Q: A tyrosine stands out among the lysines of this target site. What protein is it part of, and what is the binder?

A: The target is a bacterial YlxR family protein, and the binder is a 92-residue minibinder. All structures and binding outcomes here are computed, not measured.

Q: These are the starting sequences.

Target: MERTCLVTKTKAHPSALLRFTVQNGQLVFDETFKASGRGGYVLKDKVALEKLPKLAGKIAYFLKKKKVEVSLDELEKVKAQALIN

Binder: NEEDEEDSPEEVKLADEFFNTLVLAIDSVEDPKKSKEYFNKLRKIIKKLPRKKRERLLNGAELTYRVLIQMGYPKKQVEQAKKVVNLIKELI

Co-folded model of the target and the binder:
């Protein structure tokens, strides 16, 4: 059940990770881990989360999706996760 | 859908290296010598990938560029991301 963090390459249990997927062309933070499709994972670590905006393209690349967008609301969810961790 | 195409181990390594170097290029905006070194590295990585994979790098770099704008990053860092987008377009 471990998954690899796209930023740090560290393997971790899903409870220590954020999951991202693409739904209808939008990069979404999949809080419940129930969204369909390929998932990308990032460690709930302050350093990793602070790099995340600059690595949005990396996430999209490894999710193998074209024409991905992201909303401000989703970006705010990511920022909130960085403050908690 | 070509989005299901698997990368070879070498292509995974190159794409990972590309995006990590993209971050360094953005972060080095105040250091022209380092920035030039990172752009040279990005150019070399792009050239090692087939055109289809270069197009996927472009899509990723464009997303990073848009996200930095949306999150209000400093203009100079946003422009570094745009320069990477343009570099990929030049080499497609």
């Amino acid at each position: 059940m471990e998954r690899t963090c796209l930023v740090t390459k560290t393997k971790a249990h899903p409870s220590a990770l954020l999951r991202f997927t693409v739904q209808n062309g939008q990069l979404v933070f999949d809080e419940t881990f129930k969204a369909s499709g390929r998932g990308g994972y990032v460690l709930k670590d302050k350093v990793a989360l602070e790099k995340l905006p600059k690595l949005a393209g990396k996430i999209a690349y490894f999710l193998k999706k074209k024409k991905v967008e992201v909303s401000l609301d989703e970006l705010e969810k990511v920022k909130a996760q960085a403050l908690i961790n | 859908n070509e989005e299901d195409e698997e990368d070879s181990p070498e292509e995974v390594k190159l794409a990972d290296e590309f995006f990590n170097t993209l971050v360094l290029a953005i972060d080095s905006v105040e250091d022209p010598k380092k920035s030039k070194e990172y752009f040279n590295k990005l150019r070399k990585i792009i050239k090692k990938l087939p055109r289809k994979k270069r197009e996927r790098l472009l899509n990723g770099a464009e997303l990073t560029y848009r996200v930095l704008i949306q999150m209000g990053y400093p203009k100079k860092q946003v422009e570094q991301a745009k320069k990477v987008v343009n570099l990929i377009k030049e080499l497609i």

How do they meet?

A: The binder's first and third helices lie against the target stretch from Pro53 to Leu75, which includes that tyrosine, Tyr61. Each mutant is built on the best design so far and compared with it.

Q: Gln70, in the binder's third helix, touches target Leu75 and hydrogen-bonds to the backbone of target Val70. Claim: the Q70K mutant and the starting design bind about equally. True or false?

A: False; the mutant is predicted to bind better, and the swap is kept. Lysine retains the backbone bond and adds a salt bridge to target Glu69, which may contribute.

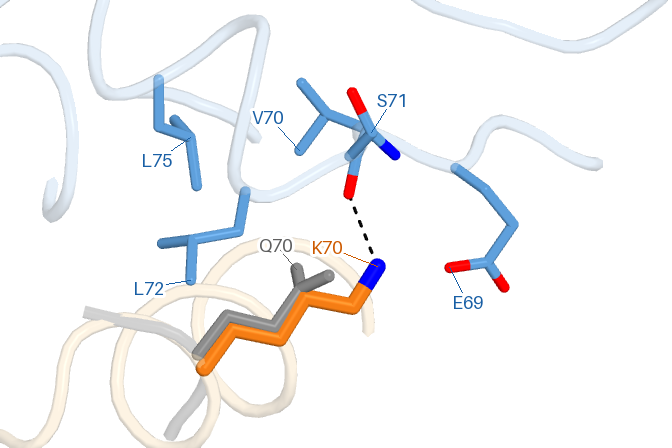
Q70K near target Glu69, Val70 and Leu75, with the old side chain gray, the new one orange and target residues blue. Throughout, dashed lines are the polar contacts of just the one model drawn; a bond that most other predictions lack is treated as absent in the text.

Q: Asn59, in the same helix, rests against target Lys66. How does N59D look for binding?

A: Promising: predicted binding improves, so this swap stays too. Aspartate only grazes target Lys66 and Lys67, but its negative charge probably suits them. The gain comes even though binder Lys70 loses its new salt bridge.

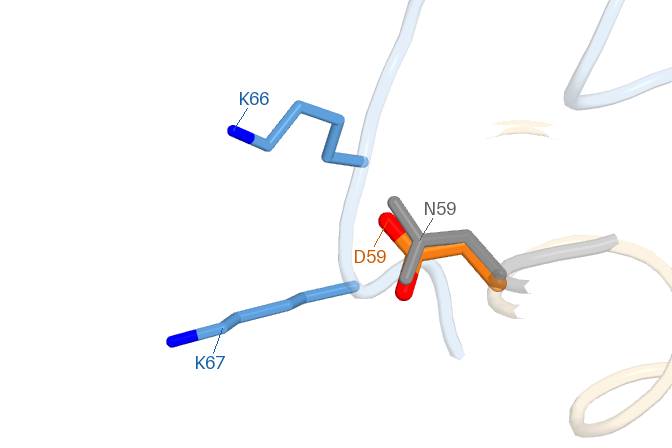
N59D beside target Lys66 and Lys67.

Q: The binder's Arg66 forms a salt bridge with target Glu69 and bonds to the backbone of target Val68. Suppose R66H were present. Would this be a poorer binder?

A: No, it is predicted to be about as good, and arginine stays. Histidine touches and hydrogen-bonds to Glu69, and the salt bridge seems dispensable.

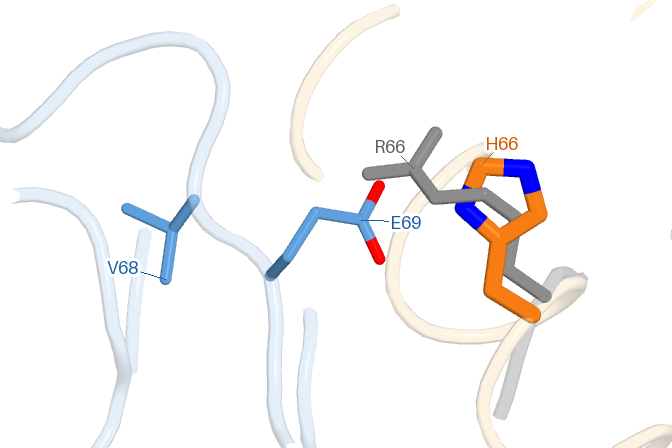
R66H beside target Val68 and Glu69.

Q: Met71, late in the binder's third helix, lies against target Pro53 and Leu75. True or false: M71K weakens binding.

A: True, predicted binding weakens, so the swap is dropped. Lysine reaches both residues and adds a salt bridge to target Glu76, but binder Val67 and Lys70 lose touch with Leu75. A charge probably fits this nonpolar patch badly.

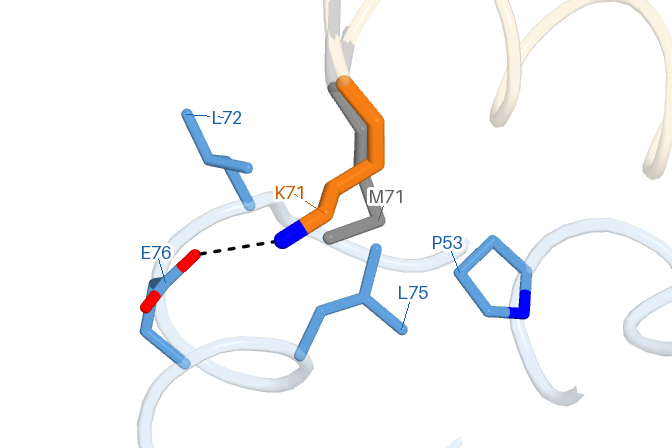
M71K among target Pro53, Leu75 and Glu76.

Q: Binder Leu63, midway along that helix, nestles among target Ala56, Gly57, Val68 and Glu69. Claim: the L63R mutant binds about as well as the best design so far.

A: False; it is predicted to bind far worse. Arginine touches only target Lys67 and Val68, and binder Arg66 loses its bonds to the target. A long, charged side chain seems unable to fill leucine's hollow.

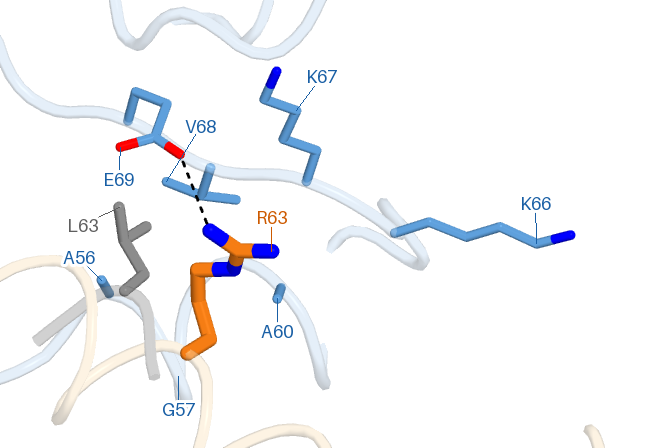
L63R with target Ala56, Gly57, Lys67, Val68 and Glu69.

Q: Binder Asp59 only brushes target Lys66 and Lys67. How does D59E look?

A: Unremarkable, with predicted binding unchanged, so aspartate remains. Glutamate skims the same lysines and target Lys65, suggesting that charge matters more here than reach.

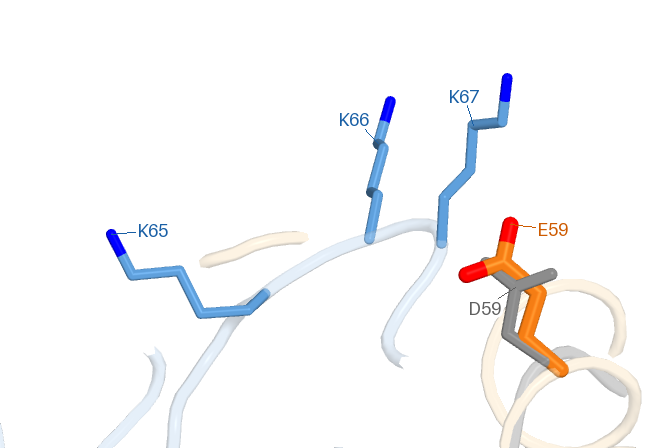
D59E near target Lys65, Lys66 and Lys67.

Q: Binder Val12, in the first helix, grazes target Phe62. In the third, Leu57 leans on target Tyr61, and Arg66 holds target Val68 and Glu69. Suppose V12I, L57K and R66M were all present. Would binding be poorer?

A: No, it is expected to be about the same, and none is kept. Isoleucine still grazes Phe62, lysine touches and hydrogen-bonds to Tyr61, and methionine finds no steady partner. Gains and losses could be cancelling out.

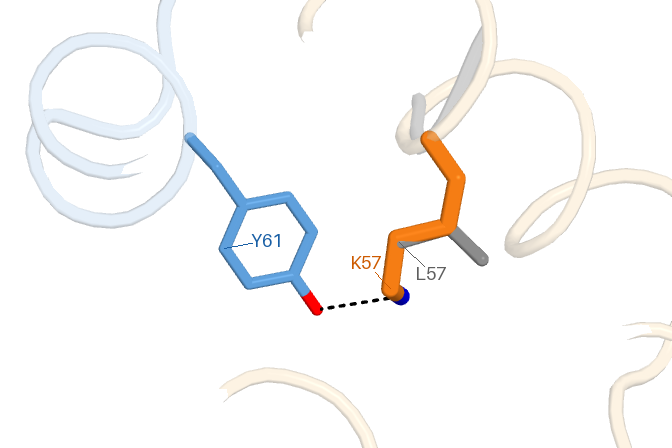
L57K beside target Tyr61.

Q: Asp7, in the binder's opening loop, hydrogen-bonds to target Tyr61. True or false: D7P makes a weaker binder.

A: False; predicted binding barely shifts, and aspartate stays. Proline gives up that bond and only brushes target Lys64, but binder Glu11 now bonds to Tyr61, perhaps compensating.

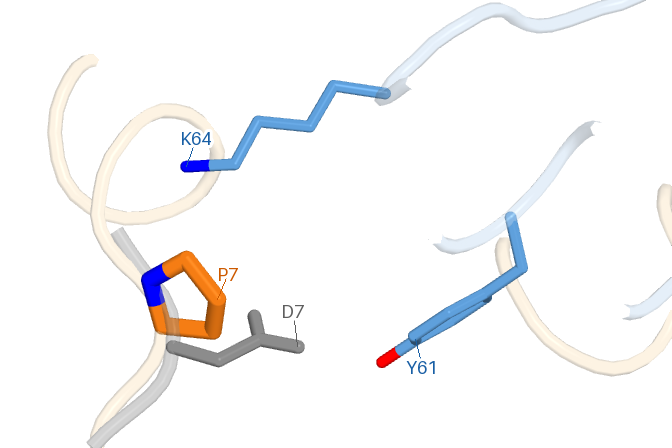
D7P near target Tyr61 and Lys64.

Q: Thr64, in the binder's third helix, touches target Lys54 and hydrogen-bonds to the backbone there and at target Gly57. Claim: T64M leaves binding about equal.

A: True, by prediction, so threonine remains. Methionine still touches Lys54 but makes neither bond, so those bonds appear replaceable.

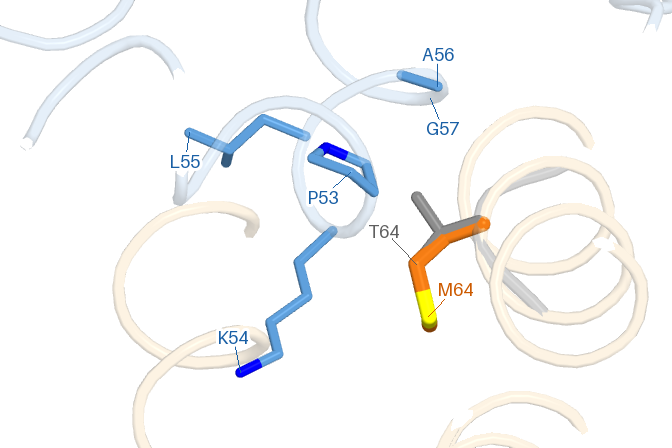
T64M beside target Lys54 and Gly57.

Q: Binder Leu68, a turn further along, also lies against target Lys54. How does L68E look?

A: Neutral: computed binding is unchanged, and leucine stays. Glutamate touches Lys54 without forming a salt bridge. Binder Gln77 gains a hydrogen bond to that lysine while binder Tyr73 loses target Pro53, possibly an even trade.

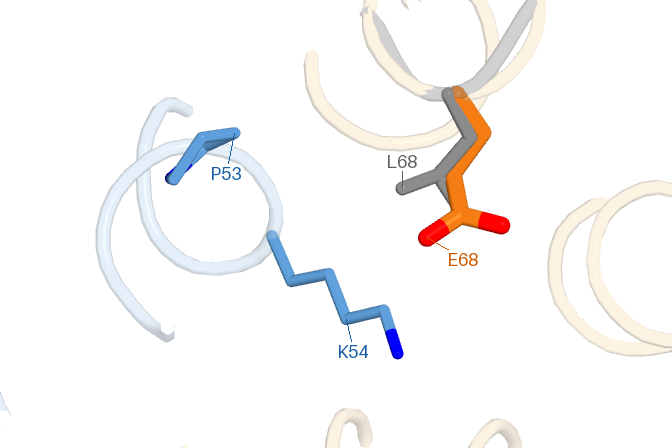
L68E beside target Pro53 and Lys54.

Q: Back to binder Asp7 and its bond to target Tyr61. Would D7N make a poorer binder?

A: No, the prediction is about as good as before, and the swap is set aside. Asparagine keeps the bond. As with proline, losing the charge seems to cost little.

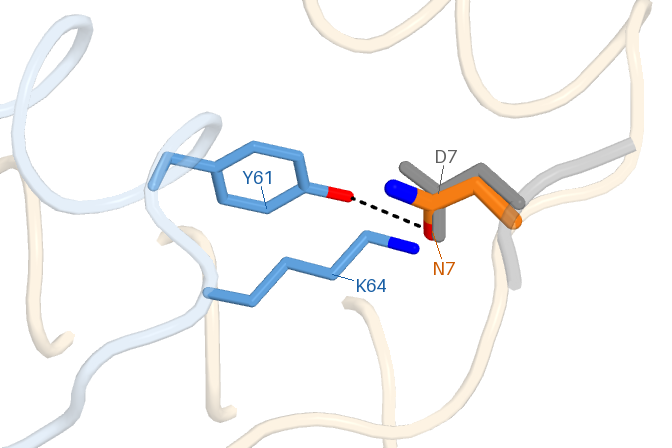
D7N near target Tyr61 and Lys64.

Q: Binder Lys70 now touches target Leu75 and bonds to the backbone of target Val70. True or false: K70L weakens binding.

A: False; predicted binding hardly moves, and lysine stays. Leucine loses the bond but still meets Leu75. Nonpolar contact can apparently serve as well, so lysine's edge over glutamine need not come from charge.

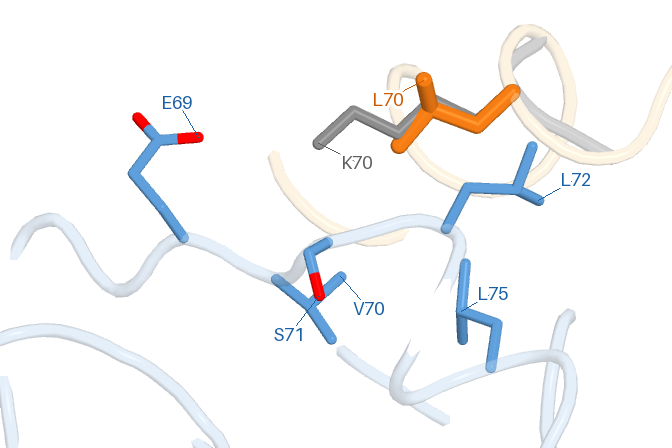
K70L near target Glu69, Val70 and Leu75.

Q: Take the same lysine, with the same contacts. Claim: the K70W mutant binds about as well as the best design so far.

A: False; predicted binding is far worse. Tryptophan rests on target Val70, with neither the backbone bond nor the Leu75 contact. Since leucine is tolerated, the rigid, bulky ring is the likely problem.

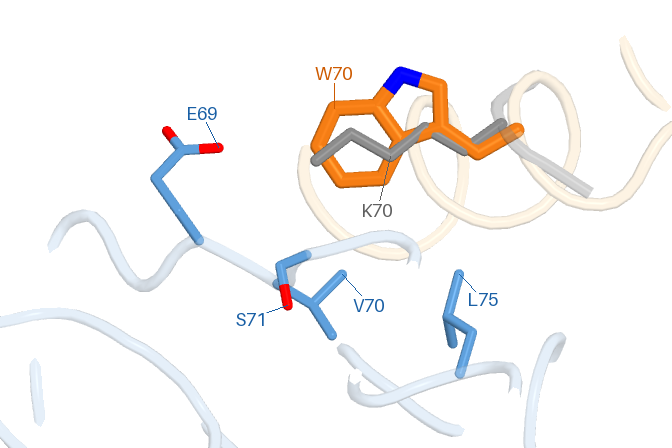
K70W near target Glu69, Val70 and Leu75.

Q: Binder Val12 grazes target Phe62. In the third helix, Gly60 grazes target Gly57, while Arg56 touches target Tyr61, bonds to its backbone and sits near the like charge of target Lys64. How do V12A, R56H and G60A look together?

A: Promising: predicted binding improves, and all three are carried forward. Ala12 still only skims Phe62. His56 lies against target Tyr61, Lys64 and Lys66 and bonds to the backbone of target Lys65, while the new Ala60 settles onto Gly57. Less repulsion and a snugger fit are plausible reasons, but no single swap can be credited.

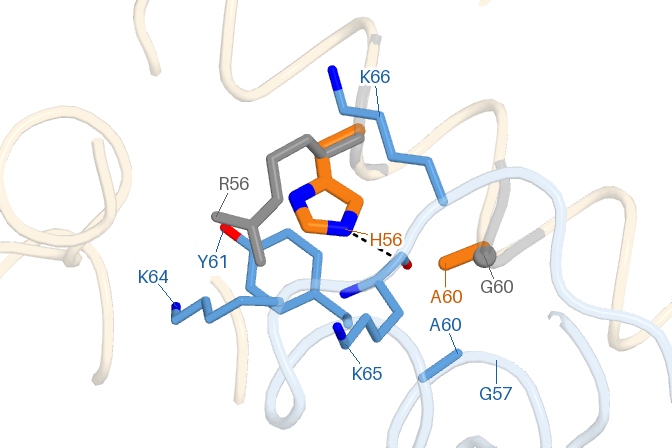
R56H and G60A with target Gly57, Tyr61, Lys64, Lys65 and Lys66.

Q: Phe19, in the binder's first helix, covers target Gly57, Lys58, Tyr61 and Phe62. Binder Asp59 touches target Lys66 and bonds to the backbone of target Lys67, and binder Ala60 meets Gly57. Suppose F19L, D59F and A60L were present. Would binding be poorer?

A: Yes, far poorer in the prediction, so all are dropped. Leu19 misses Phe62, Phe59 trades the backbone bond for contact with target Lys67 and Val68, and Leu60 spreads over target Gly57, Ala60 and Tyr61. The binder's opening loop also loses salt bridges to target Arg38 and Lys64. Crowding, lost charge or the missing ring at position 19 could each be responsible.

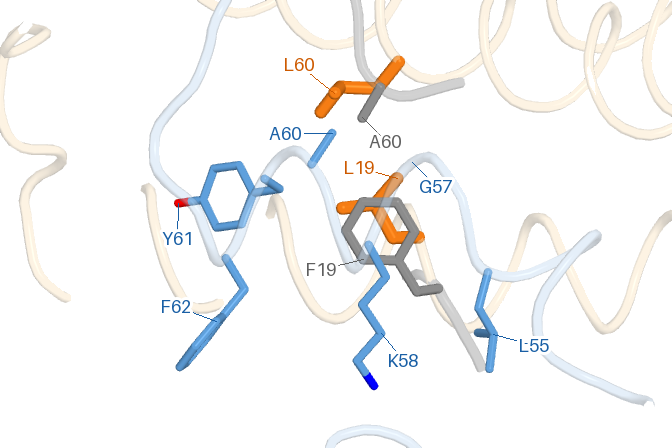
F19L and A60L with target Gly57, Lys58, Ala60, Tyr61 and Phe62.

Q: Glu2, at the binder's tip, has no steady contact with the target. True or false: E2F weakens binding.

A: False; computed binding barely shifts, and glutamate stays. Phenylalanine finds no partner either, probably being too far away.

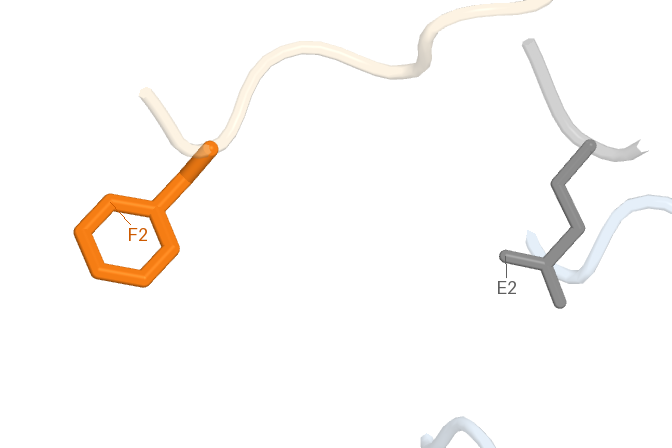
E2F, with the old binder laid onto the new pose and no target residue close enough to draw.

Q: Binder Met71 still lies against target Pro53 and Leu75. Claim: M71L leaves binding about equal.

A: True, as modelled, so methionine remains. Leucine keeps both contacts. Set beside the lysine result, this suggests the position needs nonpolar character more than methionine itself.

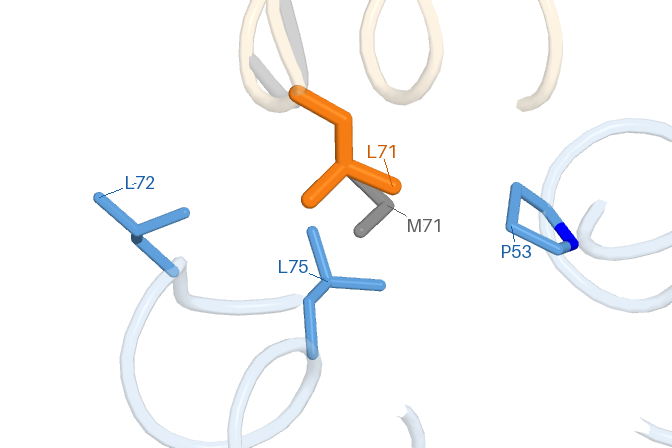
M71L among target Pro53, Leu72 and Leu75.

Q: Which design is best overall?

A: The one carrying V12A, R56H, N59D, G60A and Q70K. It is predicted to bind far better than the start, with a confidently modelled interface.

Its sequence is: NEEDEEDSPEEAKLADEFFNTLVLAIDSVEDPKKSKEYFNKLRKIIKKLPRKKREHLLDAAELTYRVLIKMGYPKKQVEQAKKVVNLIKELI

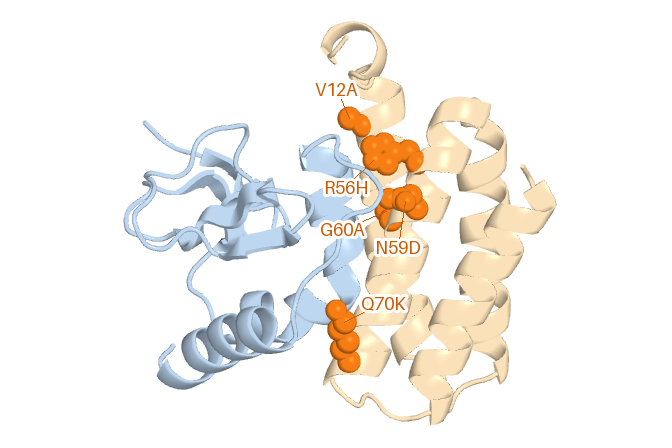
The final complex, with the target pale blue, the binder pale orange and side chains that differ from the start as orange spheres.

Q: What does this target want from a binder?

A: The predictions favor a nonpolar core: binder Leu63 in the hollow by target Ala56 and Gly57, and methionine or leucine at binder position 71 against target Pro53 and Leu75. Binder Phe19, Val23 and Val67 extend that core, though none is tested alone.

Around it, they favor an acid at binder position 59 near the target's lysines, and lysine or leucine at 70. Histidine at 56 and alanine at 12 and 60 are supported only as a set. Binder Asp16 and Asp27 pair with target Lys58 and Lys54 but are never varied, while binder positions 2, 7, 64, 66 and 68 tolerate the swaps tried.

The predictions argue against positive charge at binder positions 63 and 71, tryptophan at 70, and shrinking Phe19 while adding bulk at 59 and 60.